# Tuning an antibody Fv against a bacterial DUF4280 domain-containing protein

Target sequence: MATYVVQGAKLKCTFGSQESTFQIPMDHKIYINNKPQGNMMDFKPMMNIMPFGLCSSLANPTVAAATAAASGVLQKMPCIPATVTPWFNVKMNVLLEMFPAMLDSSKTMCMWCGMISITNNGQ

Starting Fv: VH: QVQLVQSGAEVKKPGASVKVSCKGSGYTFTDELLHWVRQAPGQRLEWIGEIDPEDGLLRYNQKFKGRVTLTVDISASTAYMELSSLRSEDTAVYYCARWPDFYDAFDIWGQGTLVTVSS VL: DVVMTQSPLSLPVTPGEPASISCRSSQSVLDINGNNFLNWYLQKPGQSPQLLIYGASNRASGVPDRFSGSGSGTDFTLKISRVEAEDVGVYYCMQYGHTPPTFGQGTKVEIK

Backbone model:
Amino acid sequence: MATYVVQGAKLKCTFGSQESTFQIPMDHKIYINNKPQGNMMDFKPMMNIMPFGLCSSLANPTVAAATAAASGVLQKMPCIPATVTPWFNVKMNVLLEMFPAMLDSSKTMCMWCGMISITNNGQ
Amino acid sequence: QVQLVQSGAEVKKPGASVKVSCKGSGYTFTDELLHWVRQAPGQRLEWIGEIDPEDGLLRYNQKFKGRVTLTVDISASTAYMELSSLRSEDTAVYYCARWPDFYDAFDIWGQGTLVTVSS
Amino acid sequence: DVVMTQSPLSLPVTPGEPASISCRSSQSVLDINGNNFLNWYLQKPGQSPQLLIYGASNRASGVPDRFSGSGSGTDFTLKISRVEAEDVGVYYCMQYGHTPPTFGQGTKVEIK
């Protein structure tokens, strides 16, 4: 059963070493239990989507360079989320400030091929 | 034919609660959102909240936070709106209205339920 | 909350003549894809509201082609090309792009 997502939700990336948090610093003026509710446009790196610890994706240039310098032994590097697409799999008929509301089943992608998903809706 | 049929008029004292029912027929009840809207005498139409009967997801207008409960009984194709701690300014006609995916609009409205709150 | 302002609030019309109703929102309801989250409803005397126009300009099923909607962003217009007696009632615009969805004050159209 799908649920809405609020600030303080927990996120994971398939190449991240740890979970991160979901933040909504911009005022949507819509709250669930006094926490801002998220919409499909809340995908901005370092604003909505915080780092996932260390990144292990070889599509990440810093990981690739460090790994090459280590003779091919994978070197994880600090995550700087590179999300470039809005959340997909959203509640299309419920608009939150002009955009569909996020669900805990929503996903987005990092440019370095990491799939980002929600592990806790923050509620 | 698609219709929403609401329960009858209610008279309540301040501090009481009211529960208005809305029965849908002629369509698959779980396919469409159901919203609640009210109109007090001489006032604008005012959105109260919405519920998706399929998954139970709901939102409330913050004005009514803590006083409104929206529920559904899927087996009876019936939605309910309960408003507690009633005040005289809650006197209004209460409507349920269907929000289908295809339109993004209230395409079918119930007949309305007058709730009068008087001491 | 987004404030919807209709003009005029009362509109007496002669049958067969055109009518025009303005609706202005305090914030834009136009999204990045060109969708306007603005609907029009008519409440005839003694009835529940009924949908006329959705998405600013699309007539709902069964609505006569004398009704048309236009506008974008913050300024919207409903036009009735030739008013008929059955068109009397209160017309409301409604935005649903911002939460909560909000309605205009209503425009009462009546035969003079």

The site centres on target residues 91–98, with A2 to Y4 and I30 alongside. VH covers K91, N93 and V94, while VL covers L95, E97 and M98. Numbering runs sequentially along each chain; antibody residues carry a VH or VL label, and unlabelled residues are the target's. All structures and binding effects here come from a computer model, not from measurement. Each design is compared with its parent, the best design up to that point.

## Design 1

The changes are L to R at VH position 57 and F to Y at VL position 37. The leucine rests against A2, T3, Y4 and K91, the phenylalanine against L95 and M98.

Computed binding goes down sharply, and no reliable complex emerges. Positive charge near K91 or a hydroxyl among nonpolar side chains could be responsible.

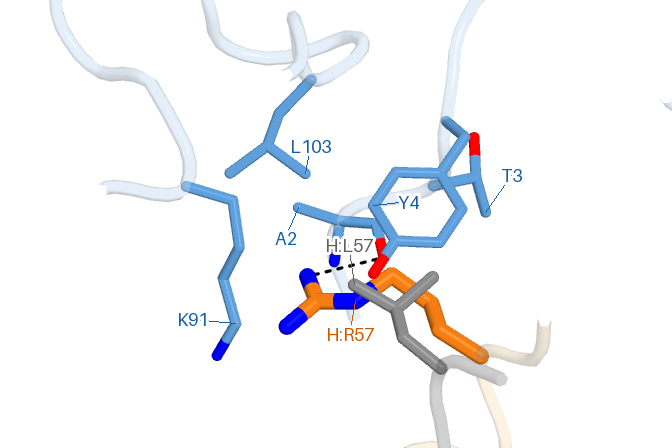
VH L to R at position 57, old side chain gray and new orange, with target A2, T3, Y4 and K91 in blue. The close-ups each come from a single predicted structure, whose polar contacts are dashed; the discussion ignores those that don't recur across predictions.

## Design 2

VL takes D to L at position 31 and P to W at position 100. The old residues only graze M98 and I30, respectively.

The predicted effect is strongly negative. The Fv cannot be placed with confidence, though a bulky tryptophan replacing proline might distort CDR-L3.

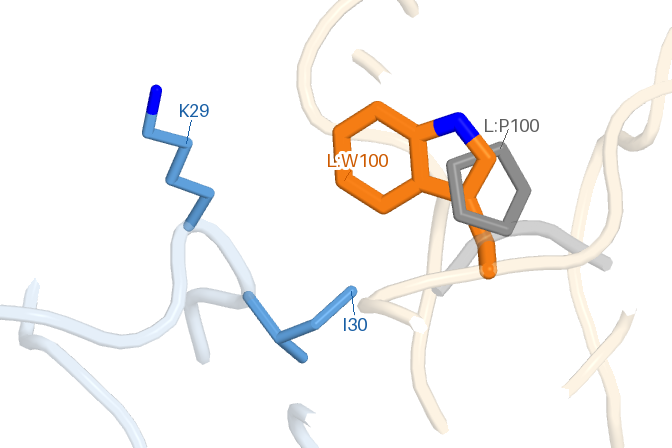
VL P to W at position 100, beside target K29 and I30.

## Design 3

VL gets I to Y at position 32 and H to N at position 98. The isoleucine has no consistent contact; the histidine hydrogen-bonds to E97 and lies against E97 and M98.

This is expected to be a much weaker binder. With no dependable structure, lost packing from the histidine ring is only one possible cause.

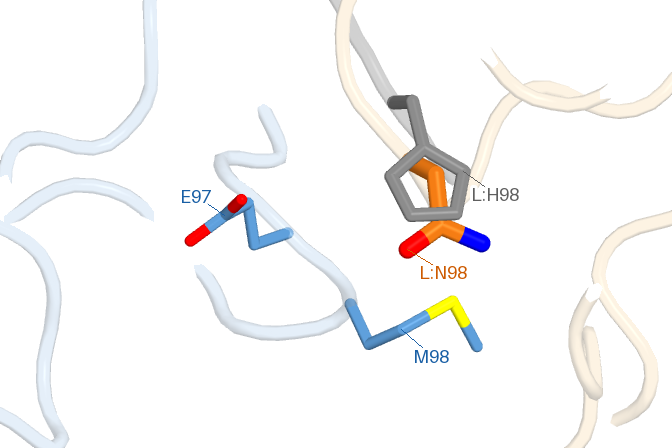
VL H to N at position 98, with target E97 and M98.

## Design 4

L to K at VH position 57 accompanies Y to R at VL position 96 and T to N at VL position 99. The leucine covers A2 to Y4 and K91, and the tyrosine touches L95. The threonine meets I30 and hydrogen-bonds to the L95 backbone.

The modelled interaction gets far weaker, and the binding geometry is uncertain. Putting two positive charges into packing roles is plausibly costly.

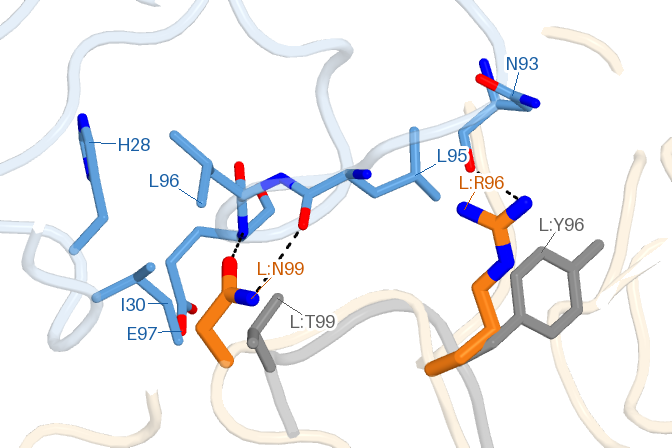
VL T to N at position 99 and Y to R at position 96, near target I30, N93 and L95.

## Design 5

VH takes D to E at position 101 and D to R at position 104. The first aspartate hydrogen-bonds to N93, which the second just brushes.

Computed binding goes up, and this becomes the parent. VH E101 packs against N93, and VH R104 hydrogen-bonds to the M92 backbone. VH W99 gains hydrogen bonds to N93, while VH K65 loses its bond to N34. Longer side chains probably help CDR-H3 reach the target, though neither change is tested alone.

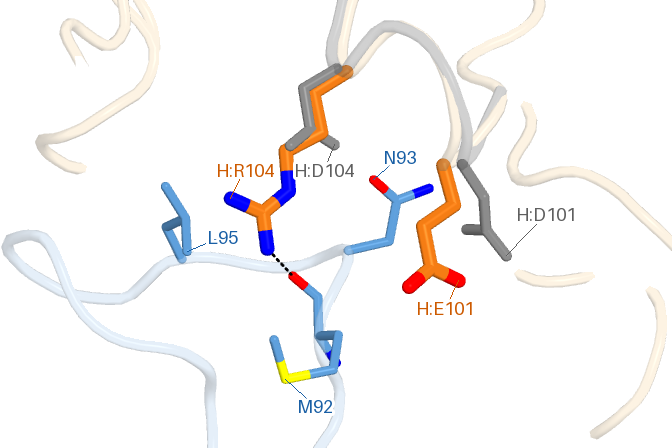
VH D to E at position 101 and D to R at position 104, with target M92, N93 and L95.

## Design 6

The VH changes are D to E at position 55, L to I at position 57 and R to E at position 104. In the parent, these supply a K91 salt bridge, packing around Y4 and the M92 backbone bond.

The predicted effect is negative. The salt bridge disappears, isoleucine packs only against Y4, and the M92 bond goes, as do the VH W99 bonds and VH E50's packing on V94. Even conservative swaps may fit poorly here, and glutamate cannot donate a hydrogen bond as arginine does.

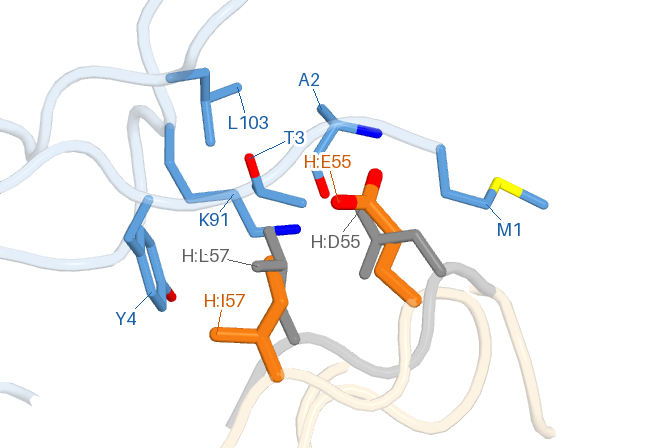
VH L to I at position 57 and D to E at position 55, near target A2, Y4 and K91.

## Design 7

VH gets L to A at position 58, R to G at position 59 and F to D at position 102. The leucine grazes Y4, the arginine lies against Y4 and V94, and the phenylalanine has no lasting contact.

The modelled interaction gets stronger, so all three changes carry forward. The alanine and glycine touch the target lightly, and the aspartate finds no steady partner. The gains lie elsewhere: VH Y60 forms a backbone-to-backbone hydrogen bond with Y31, VH W47 meets I30, and VH L33 meets V94. VH W99 loses its N93 bonds, and VL Y96 its L95 packing. Removing bulk probably lets VH settle against the I30–I32 strand, but no single change can take the credit.

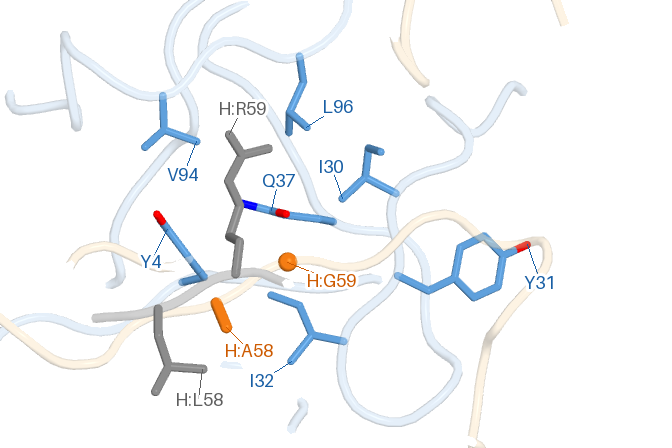
VH R to G at position 59 and L to A at position 58, facing target Y4, I30, Y31 and I32.

## Design 8

E to L at VH position 101 comes with T to L at VL position 99. The glutamate touches N93. In this parent, the threonine nestles against I30 and L96 and hydrogen-bonds to the H28 backbone and to E97's backbone and side chain.

Computed binding drops steeply. Both leucines pack against the target, but the threonine's hydrogen bonds vanish, along with the Y31 backbone bond. Nonpolar contact apparently cannot replace that network.

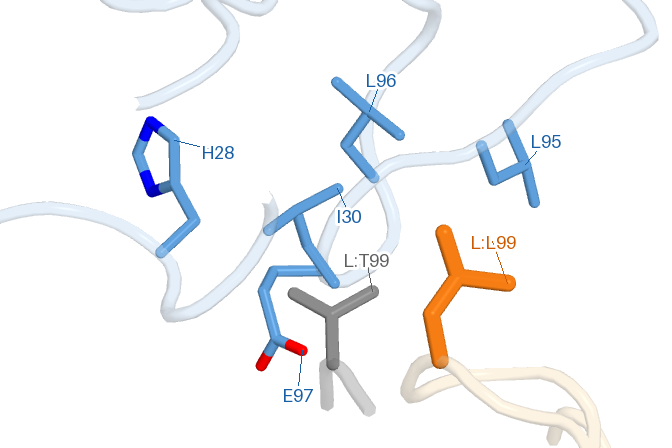
VL T to L at position 99, among target H28, I30, L96 and E97.

## Design 9

VH takes D to I at position 52 and G to S at position 59. The aspartate forms a salt bridge with K91; the glycine skims I30 to I32 and Q37.

A much weaker binder is expected. Isoleucine still touches K91, but that lysine loses its salt bridges from both VH 52 and VH 55, and the Y31 bond breaks. Lost charge pairing and crowding at VH 59 may both contribute.

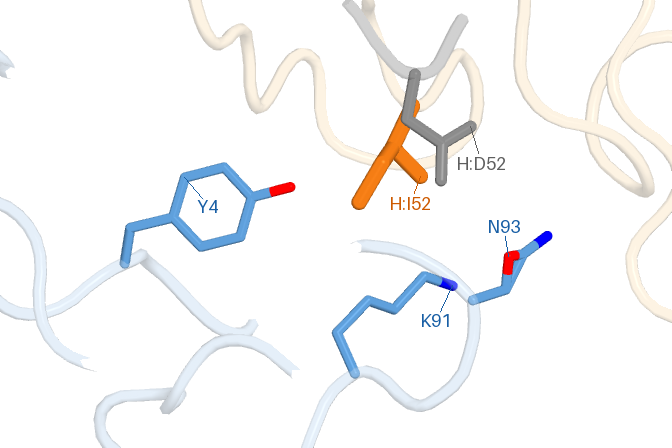
VH D to I at position 52, with target Y4, K91 and N93.

## Design 10

This combines E to M at VH position 50, L to F at VL position 30 and H to V at VL position 98. The glutamate contacts V94, the leucine brushes M98, and the histidine engages E97 and M98.

The predicted effect is heavily negative, with no trustworthy complex to inspect. Valine's inability to hydrogen-bond to E97 through its side chain is one candidate explanation.

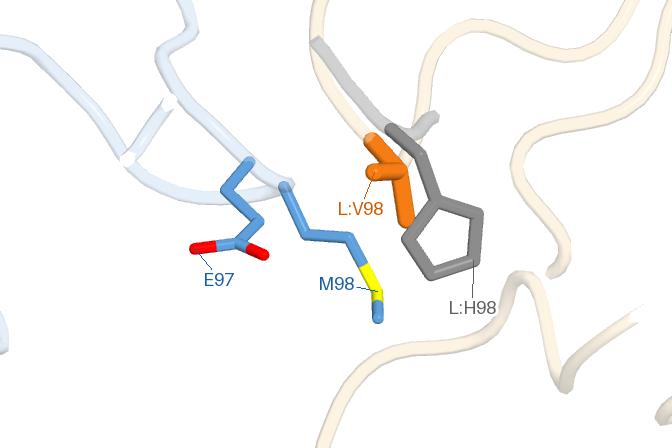
VL H to V at position 98, beside target E97 and M98.

## Design 11

The changes are G to R at VH position 59 and F to L at VL position 37. The glycine sits by the I30–I32 strand, and the phenylalanine spans L95 and M98.

The modelled interaction gets weaker. Arginine regains Y4 and V94, but the Y31 bond and the VH W47 and VH L33 packing gained in design 7 disappear. Leucine keeps only M98. This reversal supports the idea that space at VH 59 matters, although the VL change confounds it.

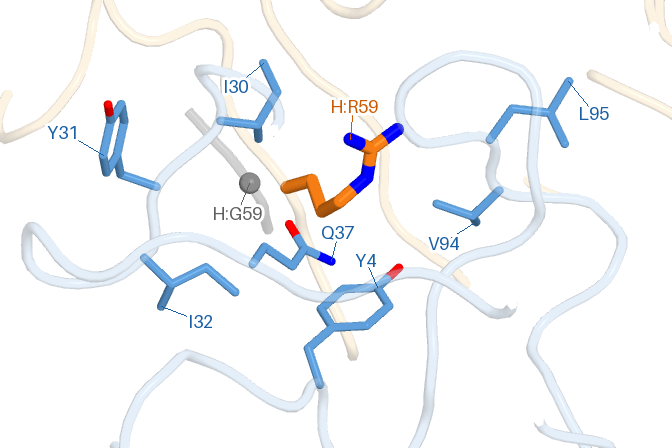
VH G to R at position 59, near target Y4, I30, Y31 and V94.

## Design 12

L to G at VH position 57 and G to A at VH position 59 join T to Q at VL position 99. The leucine covers T3 and Y4, the glycine skims the strand, and the threonine bonds to H28 and E97.

Computed binding falls a long way, leaving no confident placement. Lost packing at VH 57 or extra bulk at the other two positions could explain it.

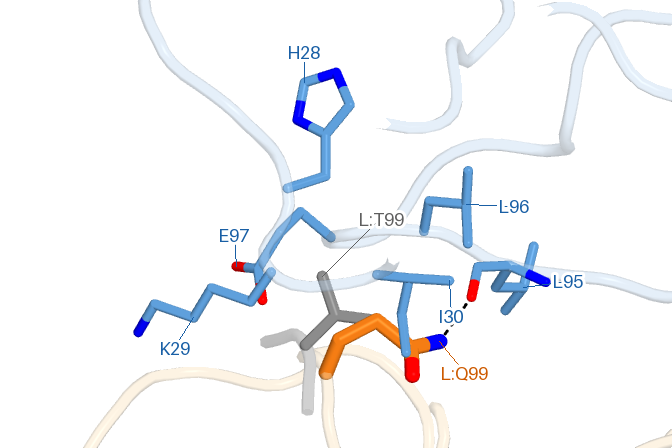
VL T to Q at position 99, with target H28, I30 and E97.

## Design 13

Here it is E to D at VH position 50 and T to S at VL position 99. The glutamate rests on V94; the threonine contacts H28, I30, L96 and E97.

This is expected to bind far more weakly. Aspartate hardly reaches V94. Serine keeps I30 and some bonding to E97, but loses H28 and L96. Each side chain is just one carbon smaller, suggesting that exact fit matters.

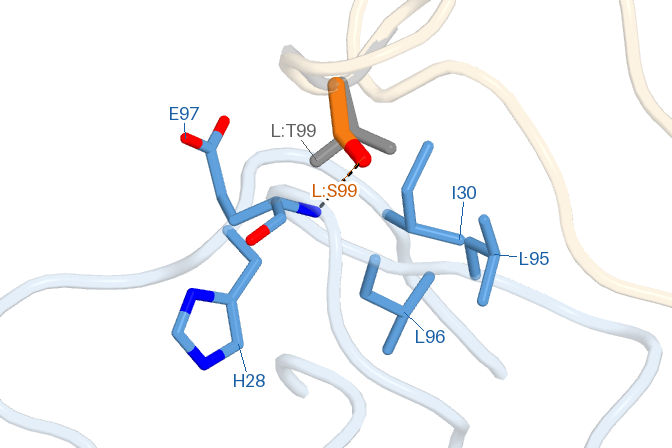
VL T to S at position 99, among target H28, I30, L96 and E97.

## Design 14

D to Q at VH position 52 comes with H to M at VL position 98 and P to I at VL position 100. The aspartate pairs with K91, the histidine engages E97 and M98, and the proline now leans on K29.

The modelled interaction weakens greatly, and its geometry is unresolved. Giving up both the salt bridge and the histidine's hydrogen bond is a plausible cause.

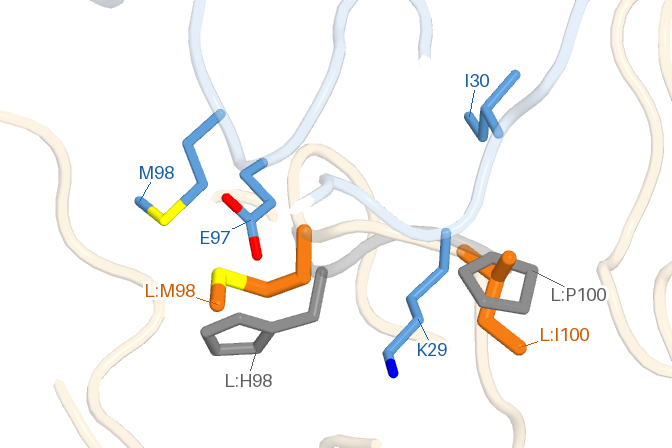
VL H to M at position 98 and P to I at position 100, near target K29, E97 and M98.

## Design 15

The changes are E to L at VH position 54, E to Q at VH position 101 and T to F at VL position 99. The first glutamate has no regular contact, the second touches N93, and the threonine bonds to H28 and E97.

The predicted effect is large and negative. Leucine finds no partner, and glutamine only grazes N93. Phenylalanine keeps I30, L96 and a backbone bond to E97, but its side chain cannot hydrogen-bond. The Y31 bond and VH W47 packing also go, perhaps because the ring shifts the Fv.

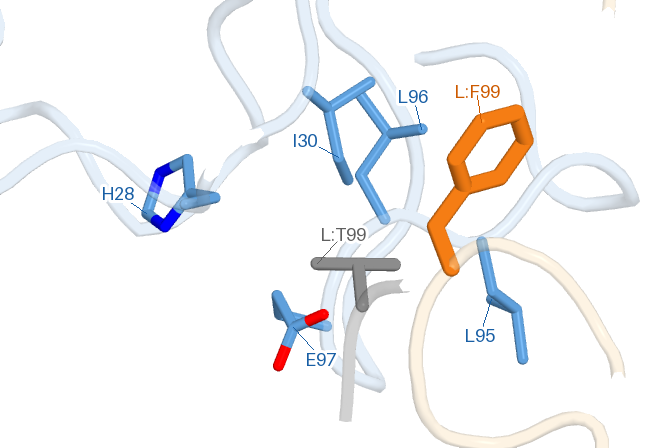
VL T to F at position 99, with target H28, I30, L96 and E97.

## Design 16

G to R at VH position 59 and E to Y at VH position 101 accompany G to N at VL position 97. The old residues respectively skim I30 to I32, touch N93 and share a backbone hydrogen bond with M98.

Computed binding goes far down. No reliable structure shows why, but both glycines may sit where side chains hinder a close approach.

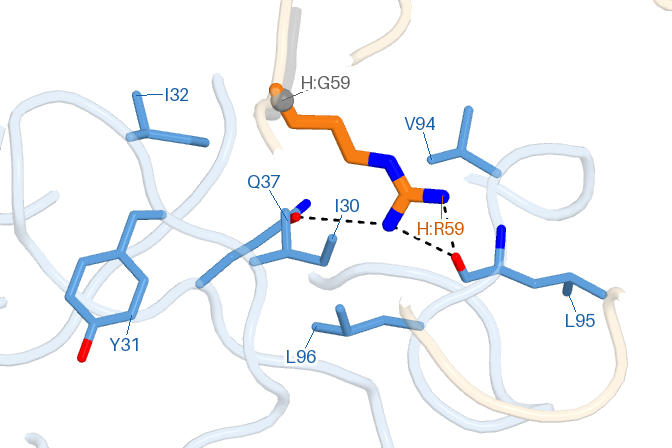
VH G to R at position 59, beside target I30, Y31, I32 and V94.

## What this target wants

The best overall is design 7: VH: QVQLVQSGAEVKKPGASVKVSCKGSGYTFTDELLHWVRQAPGQRLEWIGEIDPEDGLAGYNQKFKGRVTLTVDISASTAYMELSSLRSEDTAVYYCARWPEDYRAFDIWGQGTLVTVSS VL: DVVMTQSPLSLPVTPGEPASISCRSSQSVLDINGNNFLNWYLQKPGQSPQLLIYGASNRASGVPDRFSGSGSGTDFTLKISRVEAEDVGVYYCMQYGHTPPTFGQGTKVEIK

It keeps five VH changes: L to A at position 58, R to G at 59, D to E at 101, F to D at 102 and D to R at 104. It is expected to be a much stronger binder than the start, with moderate confidence in the modelled interface.

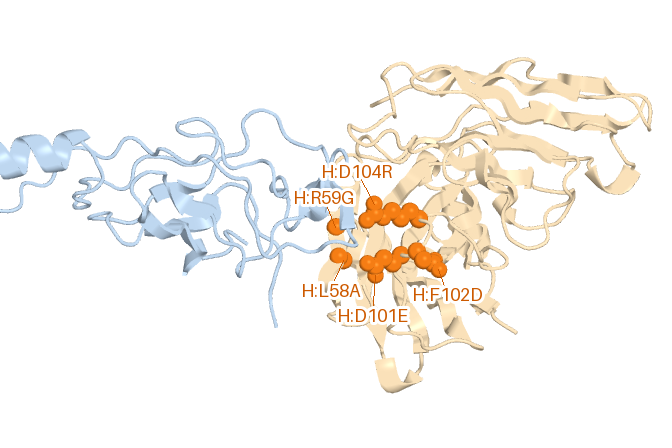
The final complex, with target pale blue, Fv pale orange and changed side chains as orange spheres.

The predictions favor acidic VH D52 and VH D55 around K91, with nonpolar packing from VH L57 on Y4, VH W47 on I30, VH L33 on V94 and VL F37 on L95 and M98. They favor side chains with reach at VH E50, VH E101 and VH R104, along M92 to L95. Glycine at VH 59 appears to leave room for backbone pairing with Y31. In CDR-L3, VL G97, VL H98 and VL T99 hydrogen-bond to E97 and M98, the threonine combining a hydroxyl with compact packing.

Since every design makes several changes, these preferences are inferences. They argue against neutralizing K91's partners, adding bulk at VH 59, and replacing VL H98 or VL T99, even with a close relative.